The target is the bacterial CRISPR-associated endoribonuclease Cas2.

Target sequence: MMFVLVAYDISDTSRRNRVAKILSSCGERVNFSVFECEFKKAEIFRKLKRELKGAIRPKEDHVRYYPICRKCRNKISVQGYGGTTGHETVRFA

Starting nanobody, numbered straight along the chain: EVQLQESGGGLVQAGGSLRLSCAASGSISSNSIVGWYRQAPGKQREVVAVITTRGRLEYVDSVKGRFTISRDNAKNTVYLQMNSLKPEDTAVYYCNVILLDRGIRYEWGKGTLVTVSS

Predicted structure:
């Protein structure tokens, strides 16, 4: 199990939302620009990186990947912004 | 190890202003993500404002145009200027730093209470 913090800095709203949607499939949101992701295999992580590369404009957008230890993971749930879930659940951490 | 302490909270009337400060006990490198979060009674903690490693500012929609996040790396301090305060801004405000150096670390302050009366 690999844990990877993904931090992105994307000024365009459409591309930023697309990146967040992709990351939501493999991780939990920490804030506007950070997800914590889990991967069972390195190949799954490599596939994610290729997908994100296709969703950004490299000269304008930045995505960085930080391997993290299990105990280093975020422990405080944070309510995601823009979610459709009502008051009963946190959409992103 | 970095410890965070918020200050500047208090009681203010609607329409008023407050400036929150978050002092760090050690150096906060430029390779960090800093933010302010808040938790109102009975609610989950929500992100308010973030400064990315590249200096981009992000705000929750309900505070855009009213709140300004900033940092002073020389003083190891993060600020939140809160203008045009509303009763719905009442919450405990927490600062957070995500240190992206080796061995990623999340550091949280203890919180400072902001009460906005109508």

Every structure here, and every gain or loss in binding, is the output of a computational model; none of it has been measured.

Problem: In the first trial, the starting nanobody is the working design, and two of its residues change: E58 in CDR2, the second binding loop, and Y106 in CDR3, the third. Does the E58I + Y106E variant still hold onto the target as well as before?

Solution: No, it is predicted to hold on less well, so the starting nanobody remains the working design. Before the change, the binder's E58 lies against the target's F32. Its Y106 rests on the target's L5, V30, E36, R73 and N74, and hydrogen-bonds to E36. The model settles on no reliable placement for the variant, so there are no new contacts to read. One plausible reason is charge, since a glutamate at 106 would bring a second negative group up to the target's E36. The two replacements arrive together, though, and the trial can't say which one does the harm.

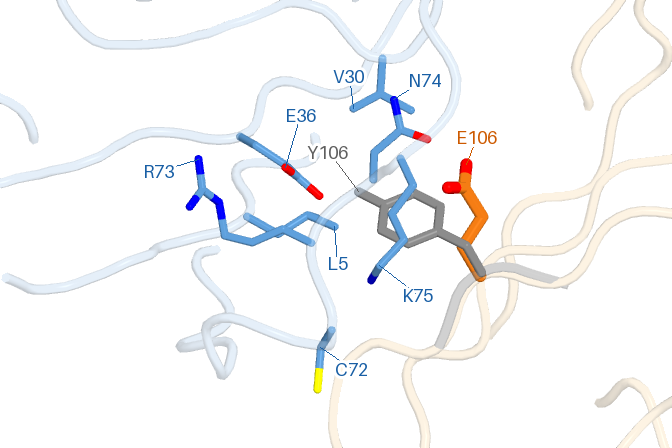
Y106E laid onto the earlier design's pose, with the old side chain in gray, the new one in orange and target residues, including L5, V30, E36 and R73, in blue. In every panel, a dashed line is a polar contact in that particular model; the text counts only contacts that most of the models share.

Problem: The next trial trims one carbon from a greasy CDR3 side chain, by I98V. When comparing with the working design, could you kindly tell me if the I98V version has improved binding to the target?

Solution: No, binding is predicted to decline, and the replacement is dropped. In the working design, I98 packs against the target's V34, one oily side chain against another. The variant has no dependable pose, so what becomes of that contact is unknown. Valine is as water-shy as isoleucine but smaller, so the likely cost is some lost contact surface.

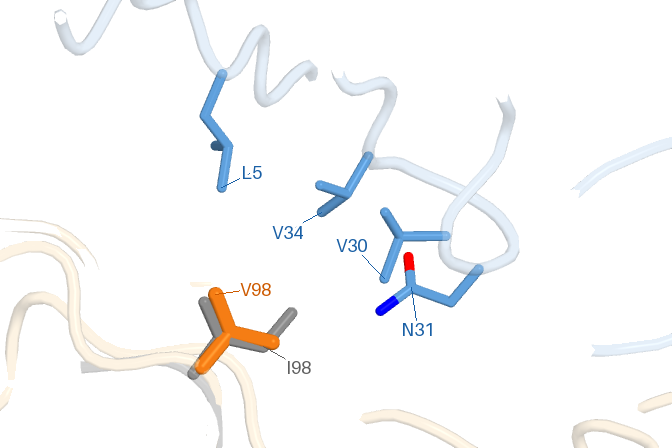
I98V laid onto the earlier design's pose, near the target's V34, N31, V30 and L5.

Problem: Still in CDR3, a leucine becomes its isomer in L100I. Is binding better after L100I, or not?

Solution: Not better; the prediction is essentially unchanged, and the working design stays as it is. L100 packs on the target's Y66, and I100 does the same. Elsewhere, the binder's I33 now packs on the target's V34, with no visible benefit to the result. Leucine and isoleucine match in size and greasiness, which probably explains why the swap is neutral here.

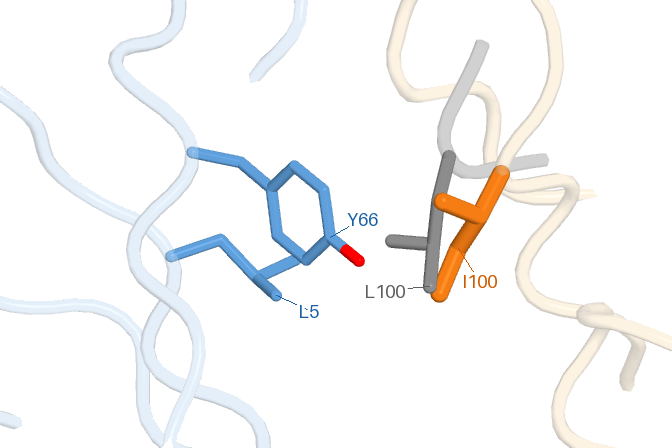
L100I beside the target's Y66 and L5.

Problem: Y59 sits at the end of CDR2. The Y59F replacement removes its hydroxyl group and keeps the ring. Does the Y59F variant still hold onto the target as well as before?

Solution: Yes, just as well, according to the model, though with no gain that would carry it forward. Y59 has only a slight contact with the target's F32, and F59 keeps that same light touch. The binder's Y106 stops packing on the target's R73, yet the predicted binding holds level. The hydroxyl at 59 makes no contact of its own with the target, so losing it presumably costs little.

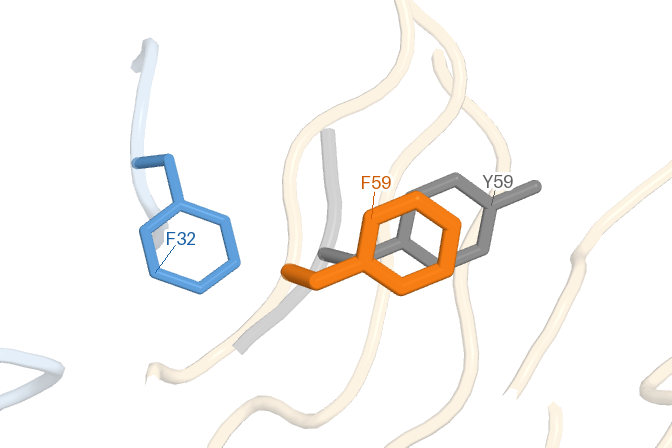
Y59F near the target's F32.

Problem: V50 is at the start of CDR2, and V50H puts a polar ring in place of a small greasy side chain. When comparing with the working design, could you kindly tell me if the V50H version has improved binding to the target?

Solution: No, binding is expected to decline, and V50 stays. In the working design, V50 packs on the target's N31 and F32. With histidine, the model gives no trustworthy arrangement, so its contacts can't be described. A likely difficulty is size: a ring may not fit where a compact valine lies close to the target.

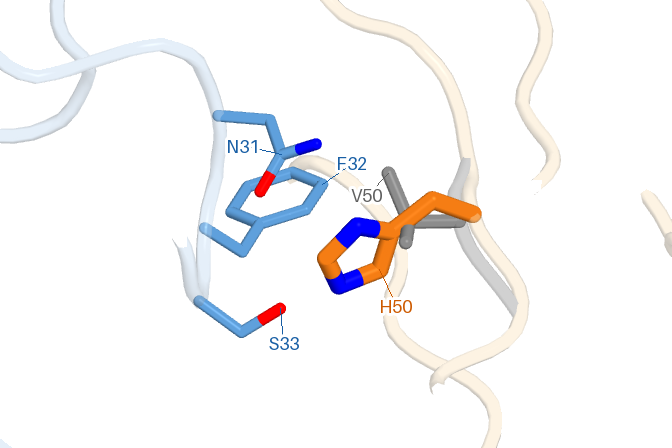
V50H laid onto the earlier design's pose, near the target's N31, F32 and S33.

Problem: Now Y59F returns, this time paired with a change to Y106 in CDR3. Is binding better after Y59F + Y106V, or not?

Solution: Not. It's worse, by the model's reckoning, and the working design is kept. Y59 only grazes the target's F32, while Y106 packs on the target's L5, V30, E36, R73 and N74 and hydrogen-bonds to E36. The pair gives no pose worth trusting. Y59F alone is already predicted to be neutral, so suspicion falls on Y106V. Valine has neither the ring nor the hydroxyl, and so can't hydrogen-bond to E36 through its side chain.

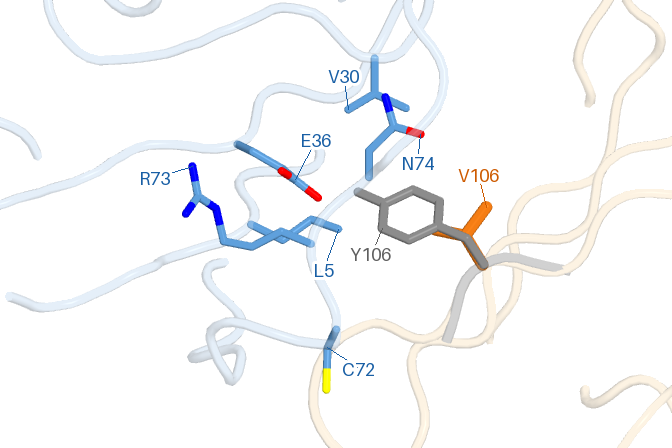
Y106V laid onto the earlier design's pose, near the target's L5, V30, E36 and R73.

Problem: Two CDR2 neighbors change together, L57 to a polar residue and E58 to a greasy one. Does the L57N + E58V variant still hold onto the target as well as before?

Solution: No, it is predicted to hold on less well, and neither replacement is carried forward. L57 has no lasting contact with the target to begin with, whereas E58 packs on the target's F32. The variant's pose is too uncertain to show what N57 or V58 would do. The contacts therefore don't explain the drop, and nothing here separates the two changes.

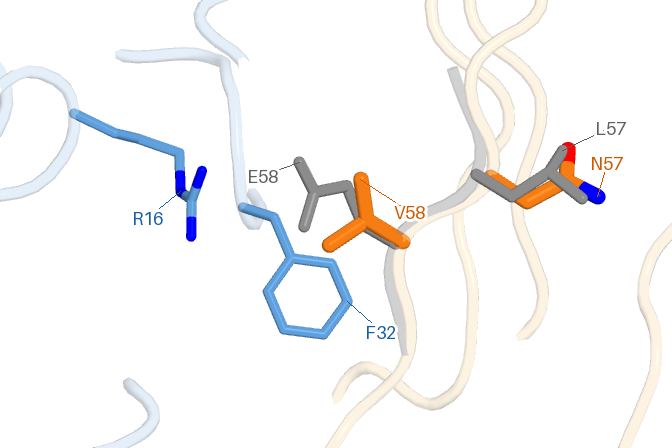
L57N + E58V laid onto the earlier design's pose, near the target's F32 and R16.

Problem: I33 lies in CDR1, the first binding loop, and Y106 in CDR3; both change in this trial. When comparing with the working design, could you kindly tell me if the I33V + Y106H version has improved binding to the target?

Solution: No, binding is predicted to decline, and the working design is still the starting nanobody. I33 makes only faint contact with the target's A7, N31 and V34. Y106 has far more to lose: its packing on L5, V30, E36, R73 and N74, and its hydrogen bond to E36. The model can't place the variant with confidence. Histidine is a ring too, but a smaller one without tyrosine's hydroxyl, which may be part of the trouble. The pairing leaves the share of each change open.

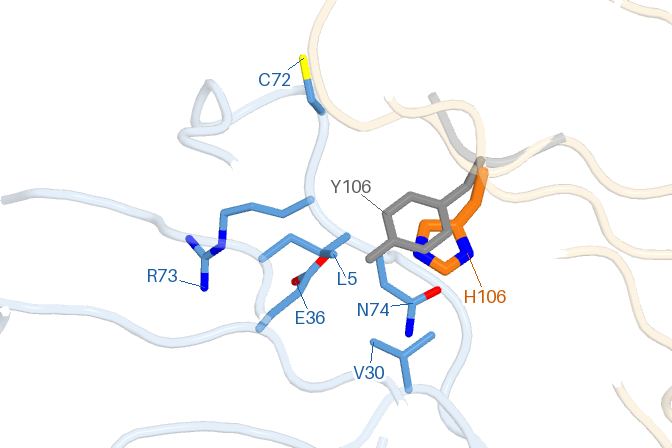
Y106H laid onto the earlier design's pose, near the target's L5, V30, E36 and N74.

Problem: Position 50 comes up again, this time with a flexible polar side chain, along with T53 further along CDR2. Is binding better after V50Q + T53I, or not?

Solution: Better, yes, in the model's estimate, and both replacements join the working design. V50 only packs on the target's N31 and F32. Q50 keeps that packing and adds hydrogen bonds to N31, to S33 and to the backbone of F32. T53 has no steady partner on the target, while I53 packs on R64. Glutamine's amide can hydrogen-bond where valine can't, which plausibly helps. Histidine at 50 fares poorly, so being polar is not enough by itself. The credit can't be divided between Q50 and I53.

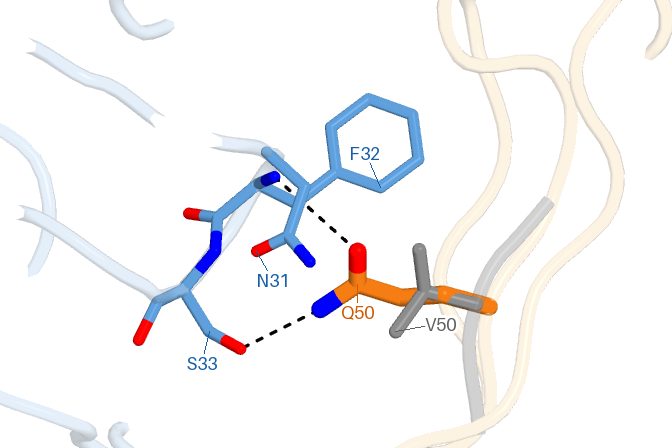
V50Q near the target's N31, F32 and S33.

Problem: From this updated working design, E58 and Y106 change together once more. Does the E58I + Y106H variant still hold onto the target as well as before?

Solution: No, it is predicted to hold on far less well, and the working design keeps both original residues. E58 packs on the target's F32. Y106 packs on the target's L5, V30, R73 and N74 and hydrogen-bonds to E36. No credible pose comes out for the variant. Swapping E58 for a greasy residue never pays in these trials, but it always comes with a second change, so its own effect remains unknown.

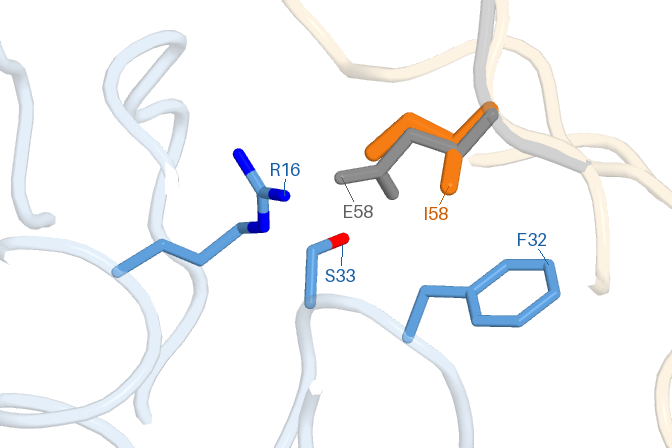
E58I laid onto the earlier design's pose, near the target's F32, S33 and R16.

Problem: R56 is a positively charged residue in CDR2, and R56K keeps the charge while changing the group that carries it. When comparing with the working design, could you kindly tell me if the R56K version has improved binding to the target?

Solution: No, binding is predicted to fall sharply, and R56 is retained. Arginine forms a salt bridge with the target's D9, hydrogen-bonds to the backbone of I10 and packs on S11, all despite sitting near the like-charged R16. The lysine variant yields no firm pose. Since the charge is the same, the likely loss is arginine's broad, flat end group, which can hydrogen-bond to more partners at once than lysine's single amine.

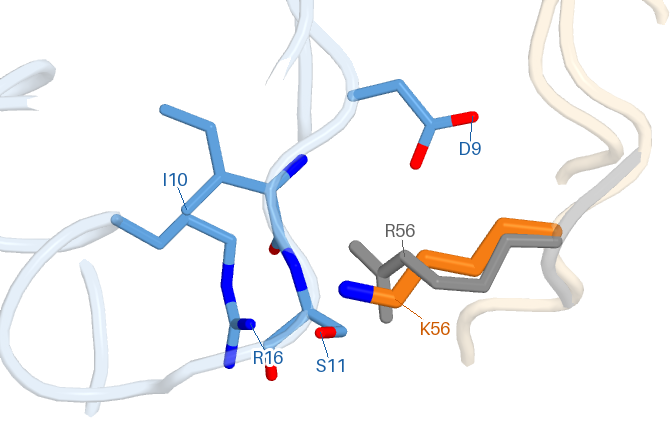
R56K laid onto the earlier design's pose, near the target's D9, I10, S11 and R16.

Problem: At position 54 of CDR2, R54D turns a positive side chain into a shorter, negative one. Is binding better after R54D, or not?

Solution: Better, yes, and by a large margin in the prediction, so D54 enters the working design. R54 packs on the target's D9 and H62 and hydrogen-bonds to H62, while its backbone hydrogen-bonds to D9. D54 keeps all of these and gains a salt bridge with the target's R64. It also places a negative charge near D9, which should be unfavorable. The probable reason for the gain is that an opposite charge now faces R64, and that this outweighs the repulsion.

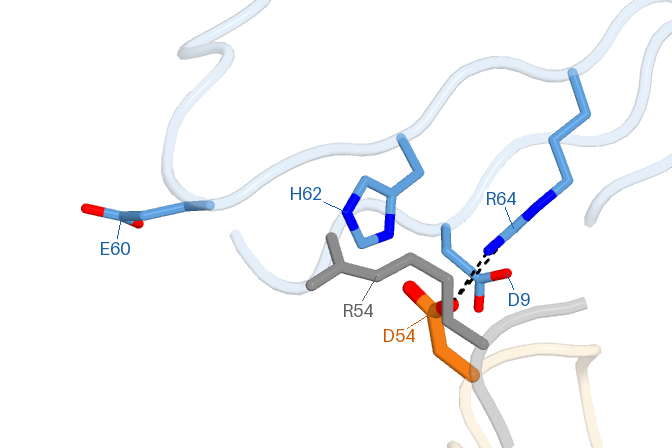
R54D near the target's D9, H62, R64 and E60.

Problem: Y106 changes on its own in this trial, to a small polar residue. Does the Y106N variant still hold onto the target as well as before?

Solution: No, it is predicted to hold on far less well, and Y106 stays. In the current working design, the tyrosine packs on the target's V30 and E36 and hydrogen-bonds to E36. The asparagine variant has no clear pose. Here the blame does fall on position 106, as nothing else changes. Asparagine is polar but small and has no ring, so the missing aromatic bulk is a reasonable suspect.

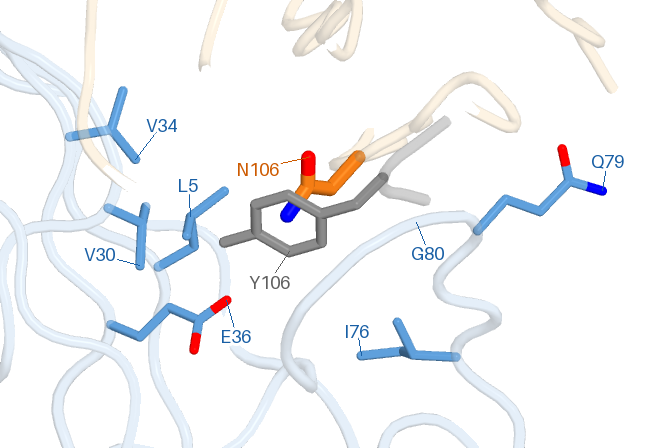
Y106N near the target's V30, E36, L5 and I76.

Problem: The CDR1 residue I33 grows into a large aromatic one in I33F. When comparing with the working design, could you kindly tell me if the I33F version has improved binding to the target?

Solution: No, binding is predicted to be much worse, and I33 is kept. This time there are contacts to compare. I33 has only slight contact with the target's A7, N31 and V34, while F33 packs properly on A7 and V34. The price appears elsewhere. The binder's T52 loses its hydrogen bond to D9 and its packing there, and Y37 gives up its hydrogen bond to N31 for one to the backbone of V30. Phenylalanine's bulk probably disturbs its neighbors, so a better local contact comes with a worse interface.

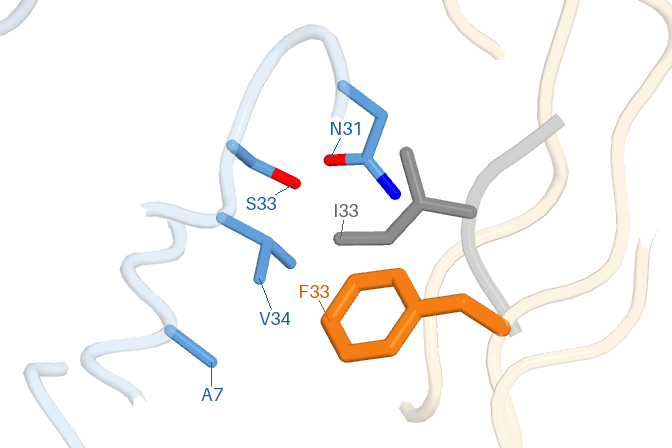
I33F near the target's A7, V34, N31 and S33.

Problem: Near the end of CDR3, I104V takes one carbon off a greasy side chain. Is binding better after I104V, or not?

Solution: Better, yes, as the model sees it, and V104 joins the working design. I104 packs on the target's Y66 and I68; V104 keeps both and adds L5. Two contacts fade elsewhere: R56's hydrogen bond to the backbone of I10, and Y106's packing on E36. The smaller side chain may simply fit better among these greasy neighbors, though the mixed contacts don't fully account for the gain. The same exchange at position 98 is predicted to hurt, so what matters is the site.

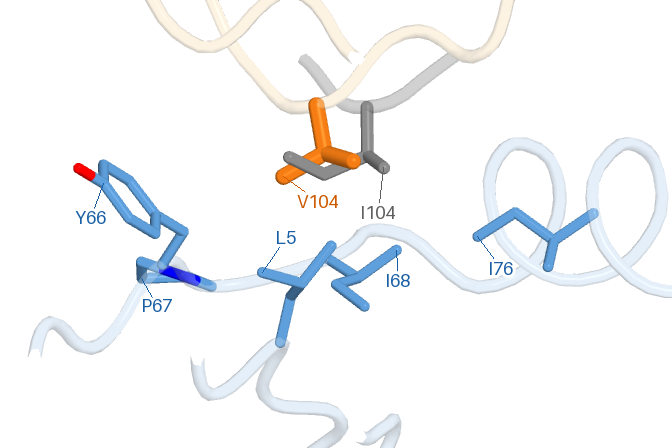
I104V near the target's L5, Y66, I68 and P67.

Problem: T52 in CDR2 loses a methyl group but keeps its hydroxyl in T52S. Does the T52S variant still hold onto the target as well as before?

Solution: Yes, just as well in the prediction, but no better, so T52 remains. Threonine packs on the target's D9 and hydrogen-bonds to it; serine keeps only the hydrogen bond. In addition, the binder's R56 loses its salt bridge with D9, while Y37 gains packing on V78. The hydroxyl that both residues share is likely the feature that counts here. Why the lost salt bridge carries no visible penalty is not clear from the contacts.

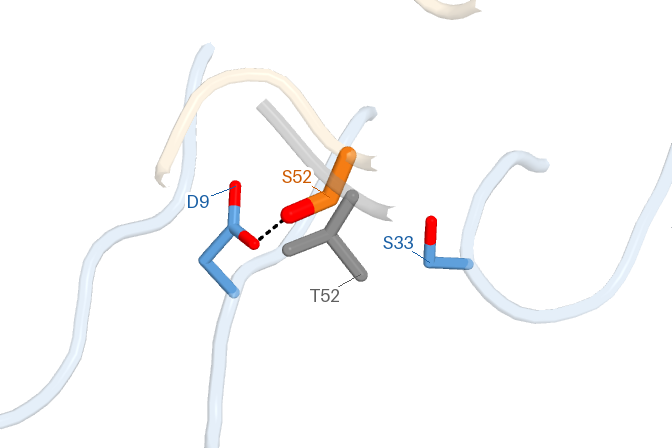
T52S near the target's D9 and S33.

Problem: Two CDR2 residues that face the target's D9 change at once, T52 to an acid and R56 to histidine. When comparing with the working design, could you kindly tell me if the T52E + R56H version has improved binding to the target?

Solution: No, binding is predicted to be far worse, and both original residues stay. T52 hydrogen-bonds to the target's D9 and packs on it. R56 pairs with D9 in a salt bridge and packs on D9 and S11, with the like-charged R16 close by. The variant gives no pose to rely on. The pair brings a negative charge toward D9 and removes the arginine that balances it, a likely source of repulsion, but the two effects can't be told apart.

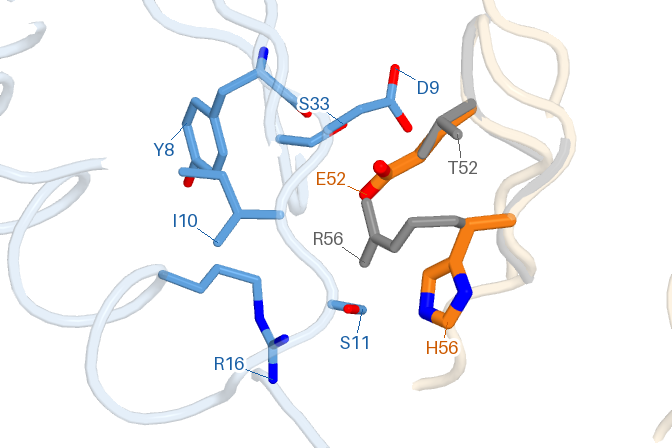
T52E + R56H laid onto the earlier design's pose, near the target's D9, S11, R16 and I10.

The best design overall is the working design after I104V. It carries V50Q + T53I + R54D + I104V and is predicted to bind far better than the starting nanobody: EVQLQESGGGLVQAGGSLRLSCAASGSISSNSIVGWYRQAPGKQREVVAQITIDGRLEYVDSVKGRFTISRDNAKNTVYLQMNSLKPEDTAVYYCNVILLDRGVRYEWGKGTLVTVSS

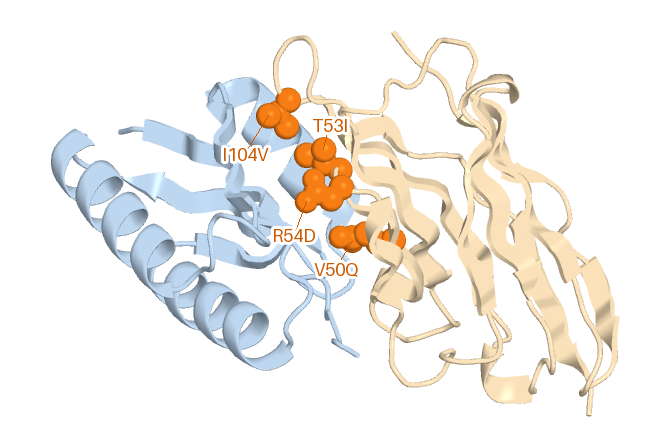
The whole final complex, with the target in pale blue, the binder in pale orange and the side chains that differ from the start as orange spheres.

What does this target want from a binder? The predictions favor a CDR2 rich in polar and charged contacts. Position 56 wants arginine, facing the target's D9; lysine is not an adequate stand-in. Position 52 wants a small side chain with a hydroxyl, threonine or serine, and an acid there is a risk, though it is tried only alongside a change at 56. Position 54 favors aspartate, which can pair with the target's R64. At 50, glutamine looks good beside N31, F32 and S33, and histidine does not, while I53 adds packing on R64 and Y66; the benefit of Q50 and I53 is known only for the two together.

CDR3 supplies the greasy side. Position 100 accepts leucine or isoleucine against the target's Y66, position 104 favors valine near L5, Y66 and I68, and position 98 is better left as isoleucine. Position 106 wants tyrosine, which offers both a ring and a hydrogen bond to E36. Asparagine fails there on its own, and glutamate, valine and histidine all fail in combinations.

Some places are best left alone. A large aromatic at 33 is predicted to upset contacts around it, and E58 is safer kept, although its replacements are never tested singly. The broader lesson is to match charge with opposite charge, to keep greasy residues at a size that fits, and to judge a replacement by the whole interface, since a new contact in one spot can cost others nearby.